Interviewer: The target is a nucleotide pyrophosphohydrolase from Bacillota: MNKQKQMKEVLDGLYMYLERLIPGIKKTAELYQGGNEGKANENMIDIIDGINWIIEGITATSEIQKEKIDITDMNEYFDEMVQAFENSDYVLLSDLLEYEIVPVLEKWEEKIAVSIGV

The starting nanobody is: EVQLVESGGGLVQAGGSLRLSCAASGFTVSSNNMGWYRQAPGKQRVVVASIMSNGITLYPDSVKGRFTISRDNAKNTVYLQMNSLKPEDTAVYYCAKIVHEGGDRIPHWGQGTQVTVSS

All structures and outcomes here are computed predictions, not measurements.

The first trial makes I56L, H100E and G102W in the binder. H100 lies against target Y17 and W53 and hydrogen-bonds to D49, while I56 grazes target F78, and G102 target M16 and R20. What happens?

Designer: Predicted affinity falls, and the start remains the incumbent. No reliable pose emerges, but glutamate near target D49 may be repelled.

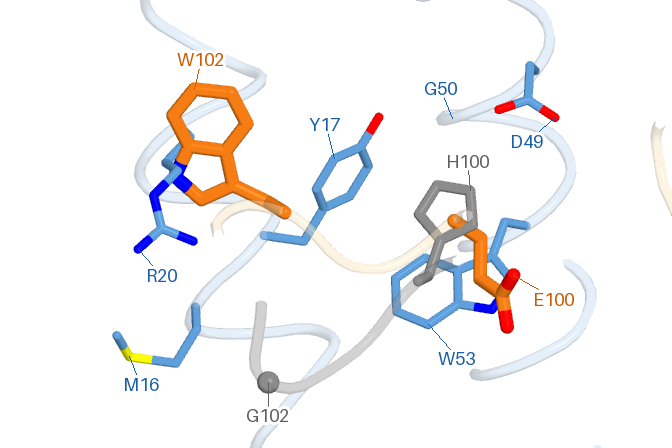
G102W and H100E overlaid on the starting pose near target R20, D49 and W53, with old side chains gray, new ones orange and target residues blue. Dashes in these pictures mark polar contacts in a single prediction; only those that persist from model to model count as bonds in the text.

Interviewer: Next come I56T, I98D and D104P. The isoleucines brush target F78 and D49 respectively, and D104 forms a salt bridge with target R20.

Designer: This is a far poorer predicted binder, which the model cannot place confidently. Losing the bridge and adding an acid near target D49 could both contribute.

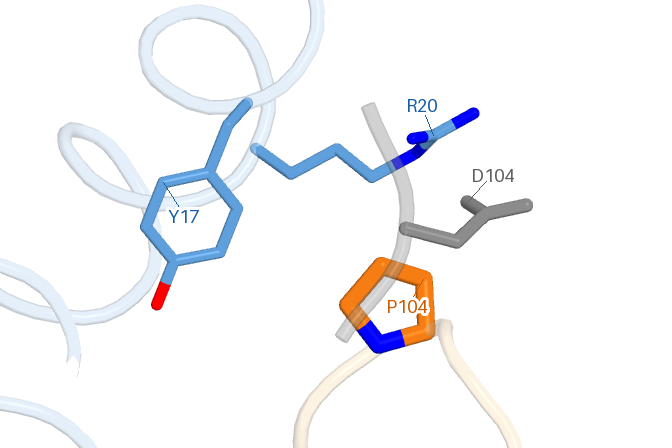
D104P overlaid on the starting pose beside target Y17 and R20.

Interviewer: What about H100F and D104E, changing the CDR3 residues that meet target Y17, W53, D49 and R20?

Designer: The pair is expected to help, and both carry forward. F100 loses the hydrogen bond but rests against target Y17, D49, G50 and W53. E104 keeps the bridge to target R20 and adds packing. Either broader contact could explain the gain.

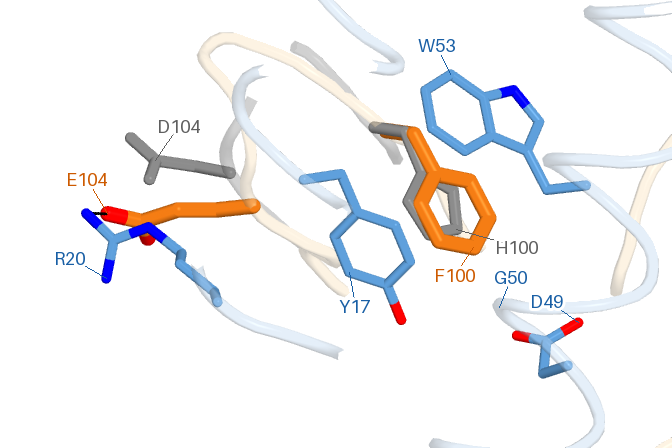
H100F and D104E with target Y17, R20, D49 and W53.

Interviewer: And F100L alone, replacing that ring against target Y17 and W53?

Designer: Predicted affinity drops steeply, with no dependable pose. Leucine is also hydrophobic, so this patch probably needs the broad, flat face of a ring.

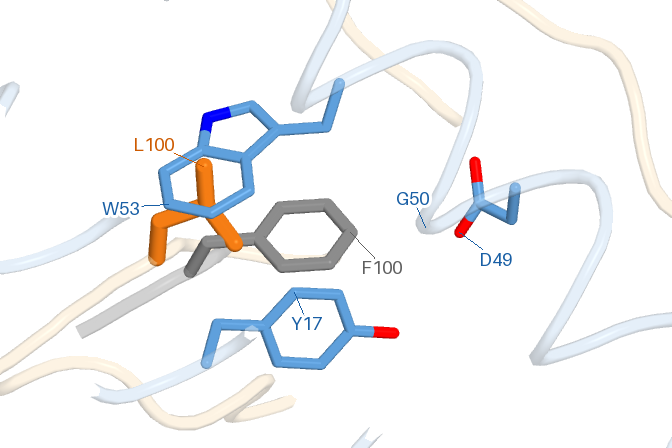
F100L overlaid on the earlier pose near target Y17 and W53.

Interviewer: Now M52L, F100Y and G102D. M52, in CDR2, contacts target I48, D49 and N52, F100 covers the aromatic patch, and G102 skims target M16.

Designer: By the model, this is far more likely to bind, and it becomes the incumbent. Y100 keeps the aromatic packing and hydrogen-bonds to target D49 and the backbone of D49 and G50. L52 touches target D49 and N52, D102 stays peripheral, and binder N33 and S53 gain hydrogen bonds to target N52. The tyrosine hydroxyl is a plausible cause, though it isn't isolated.

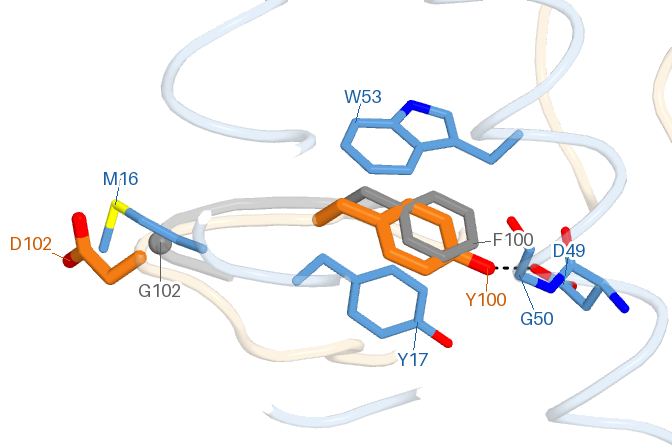
F100Y and G102D with target M16, Y17, D49, G50 and W53.

Interviewer: What of L52N, L58M and Y100F? L52 meets target D49 and N52, L58 target I45 and I48, and Y100 holds those hydrogen bonds.

Designer: Together they are expected to hurt greatly. The pose is uncertain, so blame could lie with the missing hydroxyl or either lost leucine.

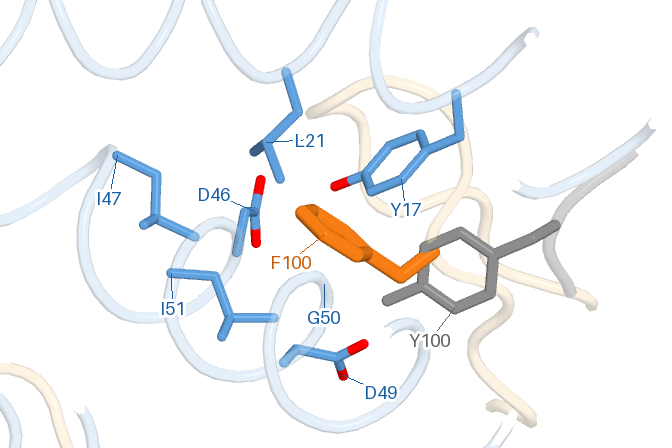
Y100F overlaid on the earlier pose near target Y17, D49 and G50.

Interviewer: Take N33G with Y100V. N33, in CDR1, hydrogen-bonds to target D49 and N52, and Y100 also engages D49.

Designer: Predicted binding is much weaker, and no pose is trustworthy. Both side chains lose their hydrogen-bonding groups, probably leaving target D49 poorly held.

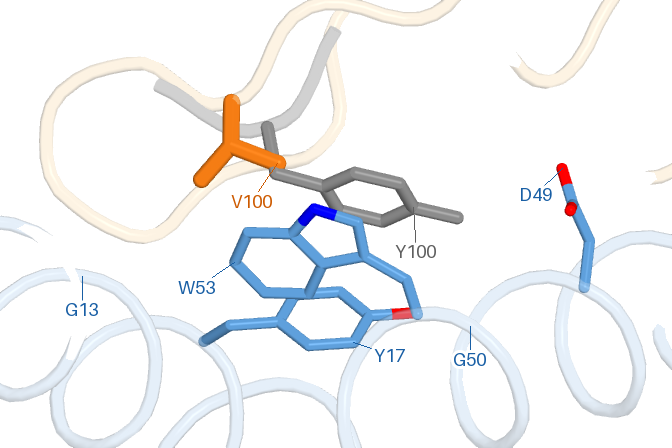
Y100V with target Y17, D49 and W53.

Interviewer: How do I98S, Y100H and E104P fare? The old residues lean on target D49, the aromatic patch and R20, respectively.

Designer: They make a much poorer predicted binder. S98 and H100 both hydrogen-bond to target D49, but the tyrosine's bonds to the backbone vanish, and target R20 loses its salt bridge and its bond to binder G103. Those losses likely outweigh serine's new bond.

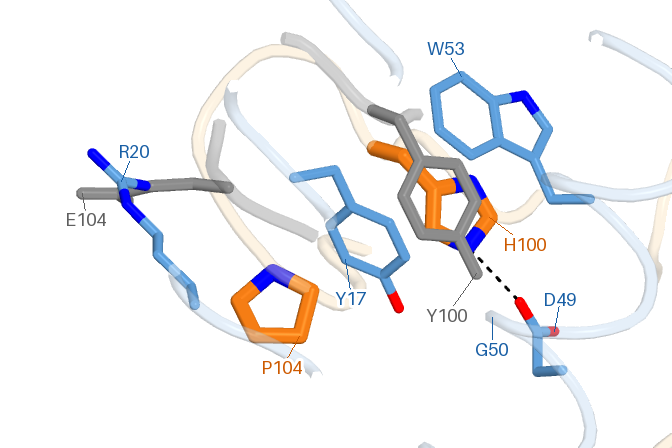
Y100H and E104P with target Y17, R20, D49 and W53.

Interviewer: Then Y100R, G103Y and R105P. Y100 sits on the aromatic patch, G103's backbone bonds to target R20, and R105 bridges to target D46 and D49.

Designer: Binding becomes far less likely in the model, with no settled pose. Proline cannot form those bridges, and replacing the tyrosine and flexible glycine may distort CDR3.

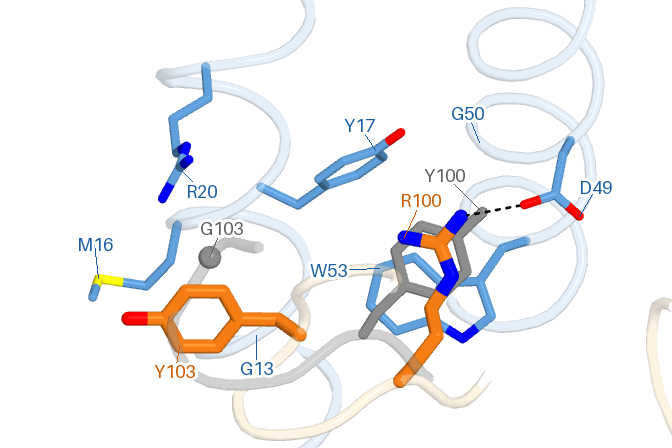
Y100R and G103Y with target Y17, R20, D49 and W53.

Interviewer: What does N33T do alone, given asparagine's hydrogen bonds to target D49 and N52?

Designer: Predicted affinity rises, and T33 joins the incumbent. It still touches and hydrogen-bonds to target D49, but gives up the bonds to that residue's backbone and to N52. Elsewhere, binder L58 reaches target F85, and binder D61 bonds to target N41 and Y90. Local contacts don't explain the gain; perhaps the whole binder seats better.

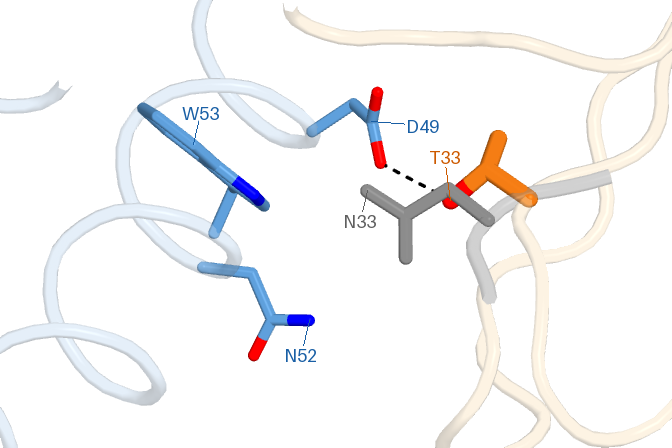
N33T with target D49, N52 and W53.

Interviewer: And R105K, where arginine pairs with target D46 and D49?

Designer: It is expected to hurt. Lysine keeps both salt bridges but loses packing against target D49, suggesting that arginine's flat guanidinium group offers more than charge.

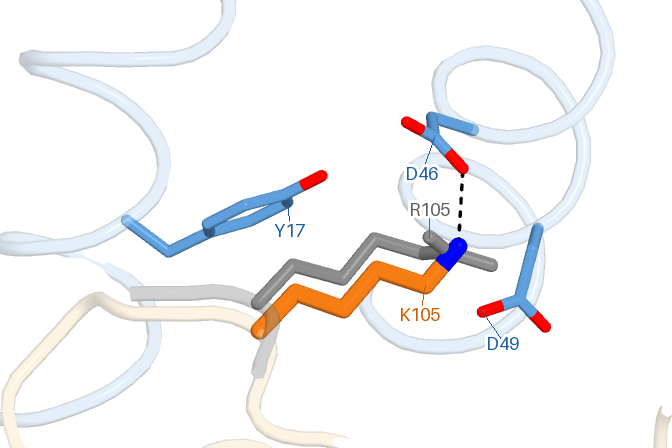
R105K with target Y17, D46 and D49.

Interviewer: L52D replaces the leucine resting on target D49 and N52. What follows?

Designer: A large fall in predicted affinity, without a credible pose. The substitution probably trades nonpolar packing for repulsion from target D49.

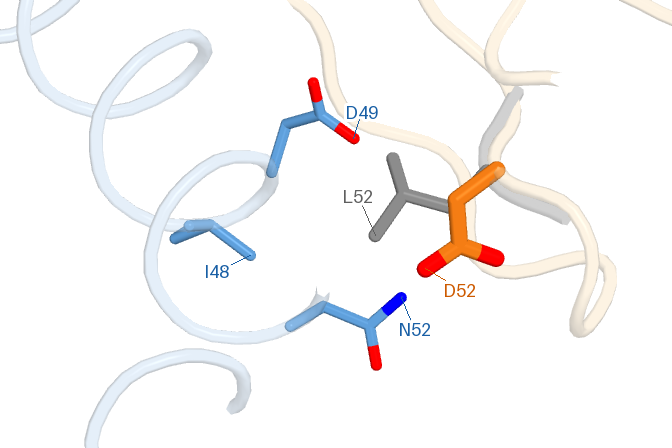
L52D overlaid on the earlier pose near target I48, D49 and N52.

Interviewer: Consider L58F, D102R and E104R. L58 contacts target I45, I48 and F85, D102 grazes target M16, and E104 pairs with target R20.

Designer: The result is a far poorer predicted binder. F58 adds target V82 and R102 makes little contact, while binder V47, I56 and D61 each lose an interaction. R104 puts positive charge beside target R20, a likely penalty.

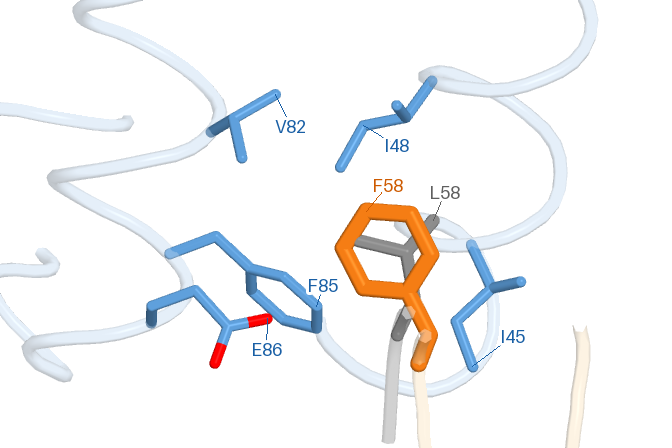
L58F with target I45, I48, V82 and F85.

Interviewer: What if L52D comes with R105G, changing the packing at target D49 and N52 and the bridges to D46 and D49?

Designer: Modelled affinity falls sharply. The binder adopts a different pose, where D52 has no stable partner and G105 only brushes target R20. Both lost side chains presumably help anchor the incumbent's pose.

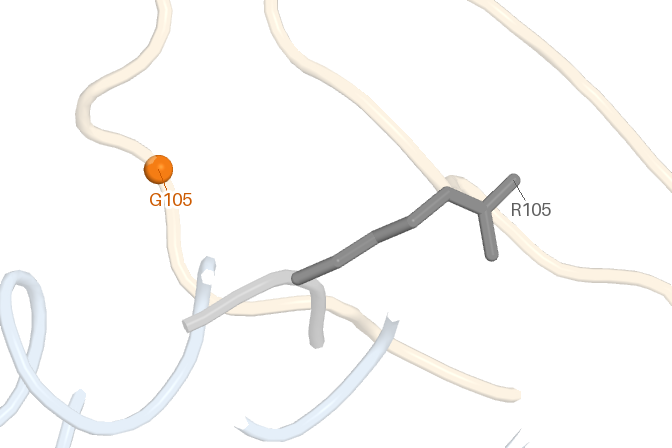
R105G with the old binder overlaid on the new pose and no target residue near enough to draw.

Interviewer: Next are L58Q, Y59M and Y100I. L58 lies on target I45, I48 and F85, Y59 skims that surface, and Y100 meets the aromatic patch.

Designer: The model rates binding much less likely and gives no firm pose. Losing the ring fits the F100L result, and polar glutamine may suit the hydrophobic surface poorly.

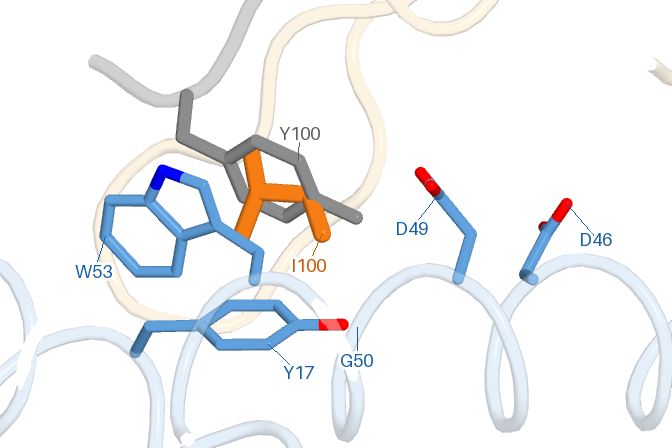
Y100I overlaid on the earlier pose near target Y17, D49 and W53.

Interviewer: And I98R with R105Y? I98 lightly touches target D49, and R105 bridges to both target D46 and D49.

Designer: They are expected to hurt badly, and the placement is unreliable. An arginine at binder position 98 apparently cannot stand in for the one at 105.

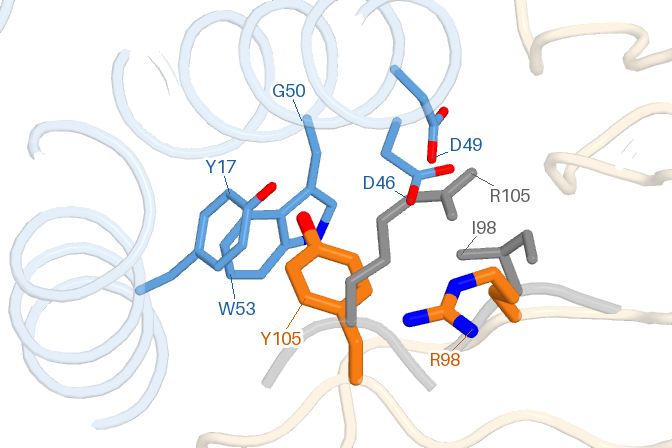
R105Y and I98R overlaid on the earlier pose near target D46 and D49.

Interviewer: How about Y100H and G103D? Y100 contacts target Y17, D49, G50 and W53, and G103's backbone bonds to target R20.

Designer: Predicted affinity is far lower. H100 retains only target W53 and the D49 hydrogen bond, while D103 touches target M16 and loses R20. The smaller ring and the lost backbone bond may both matter.

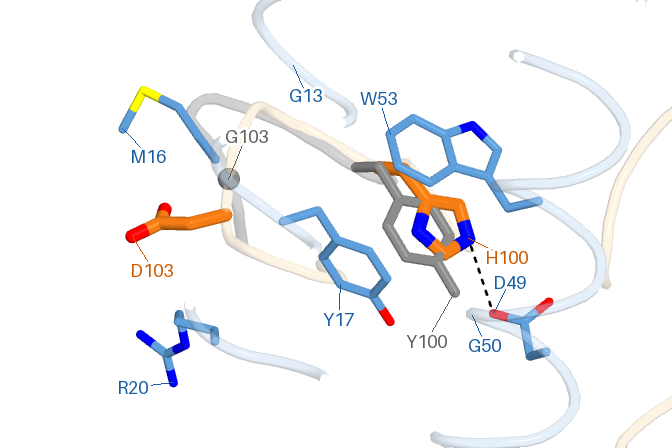
Y100H and G103D with target M16, Y17, R20, D49 and W53.

Interviewer: Now S50L and R105N. S50 just reaches target I45, and R105 holds target D46 and D49.

Designer: This variant is far less likely to bind, by the model, and its pose is unresolved. Neutral asparagine cannot make salt bridges, and leucine might add crowding.

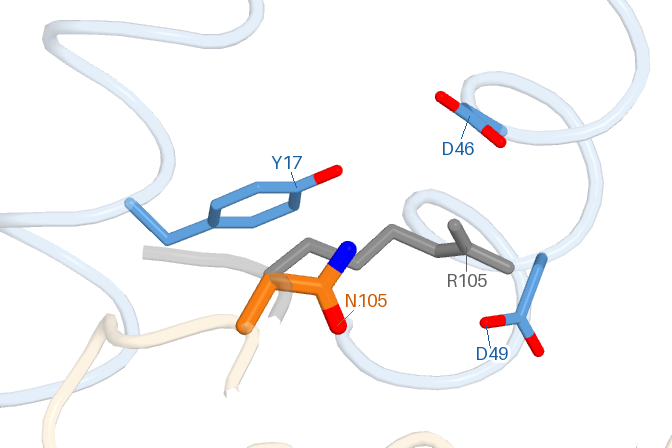
R105N overlaid on the earlier pose near target Y17, D46 and D49.

Interviewer: What about I56L alone, where isoleucine now rests on target F78?

Designer: Predicted affinity is about unchanged, so the incumbent stays. L56 touches target F78 and V82, suggesting either branched side chain serves. The first trial's loss therefore more likely comes from H100E or G102W, though the background differs.

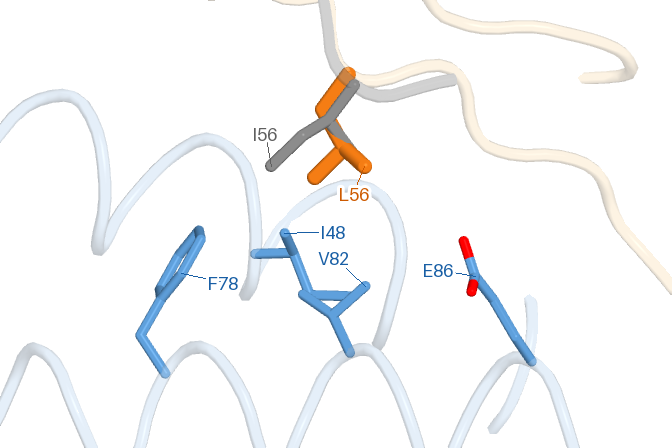
I56L with target F78 and V82.

Interviewer: Which design is best overall?

Designer: The one carrying N33T, M52L, H100Y, G102D and D104E, a far better predicted binder than the start, with a confidently modelled interface: EVQLVESGGGLVQAGGSLRLSCAASGFTVSSNTMGWYRQAPGKQRVVVASILSNGITLYPDSVKGRFTISRDNAKNTVYLQMNSLKPEDTAVYYCAKIVYEDGERIPHWGQGTQVTVSS

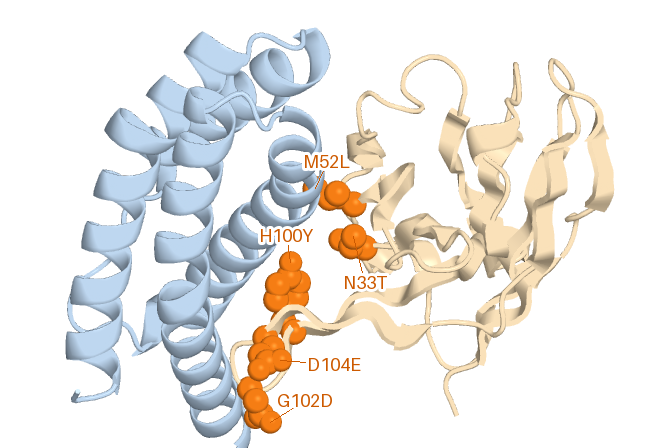
The final complex, with the target pale blue, the binder pale orange and side chains that differ from the start as orange spheres.

Interviewer: What does this target want from a binder?

Designer: The predictions favor surrounding target D49. That means an aromatic ring at binder position 100, probably best as tyrosine, against target Y17 and W53; arginine at 105, bridging target D46 and D49; threonine at 33; and a nonpolar side chain such as leucine at 52. Target R20 is suited by an acid at binder position 104, with glycine at 103. Binder L58 covers target I45, I48 and F85, while position 56 accepts isoleucine or leucine.

They disfavor an aliphatic residue at 100, an acid at 52 and even lysine at 105. Proline or positive charge at 104 and larger residues at 103 also look unfavorable, though that evidence comes only from combined substitutions.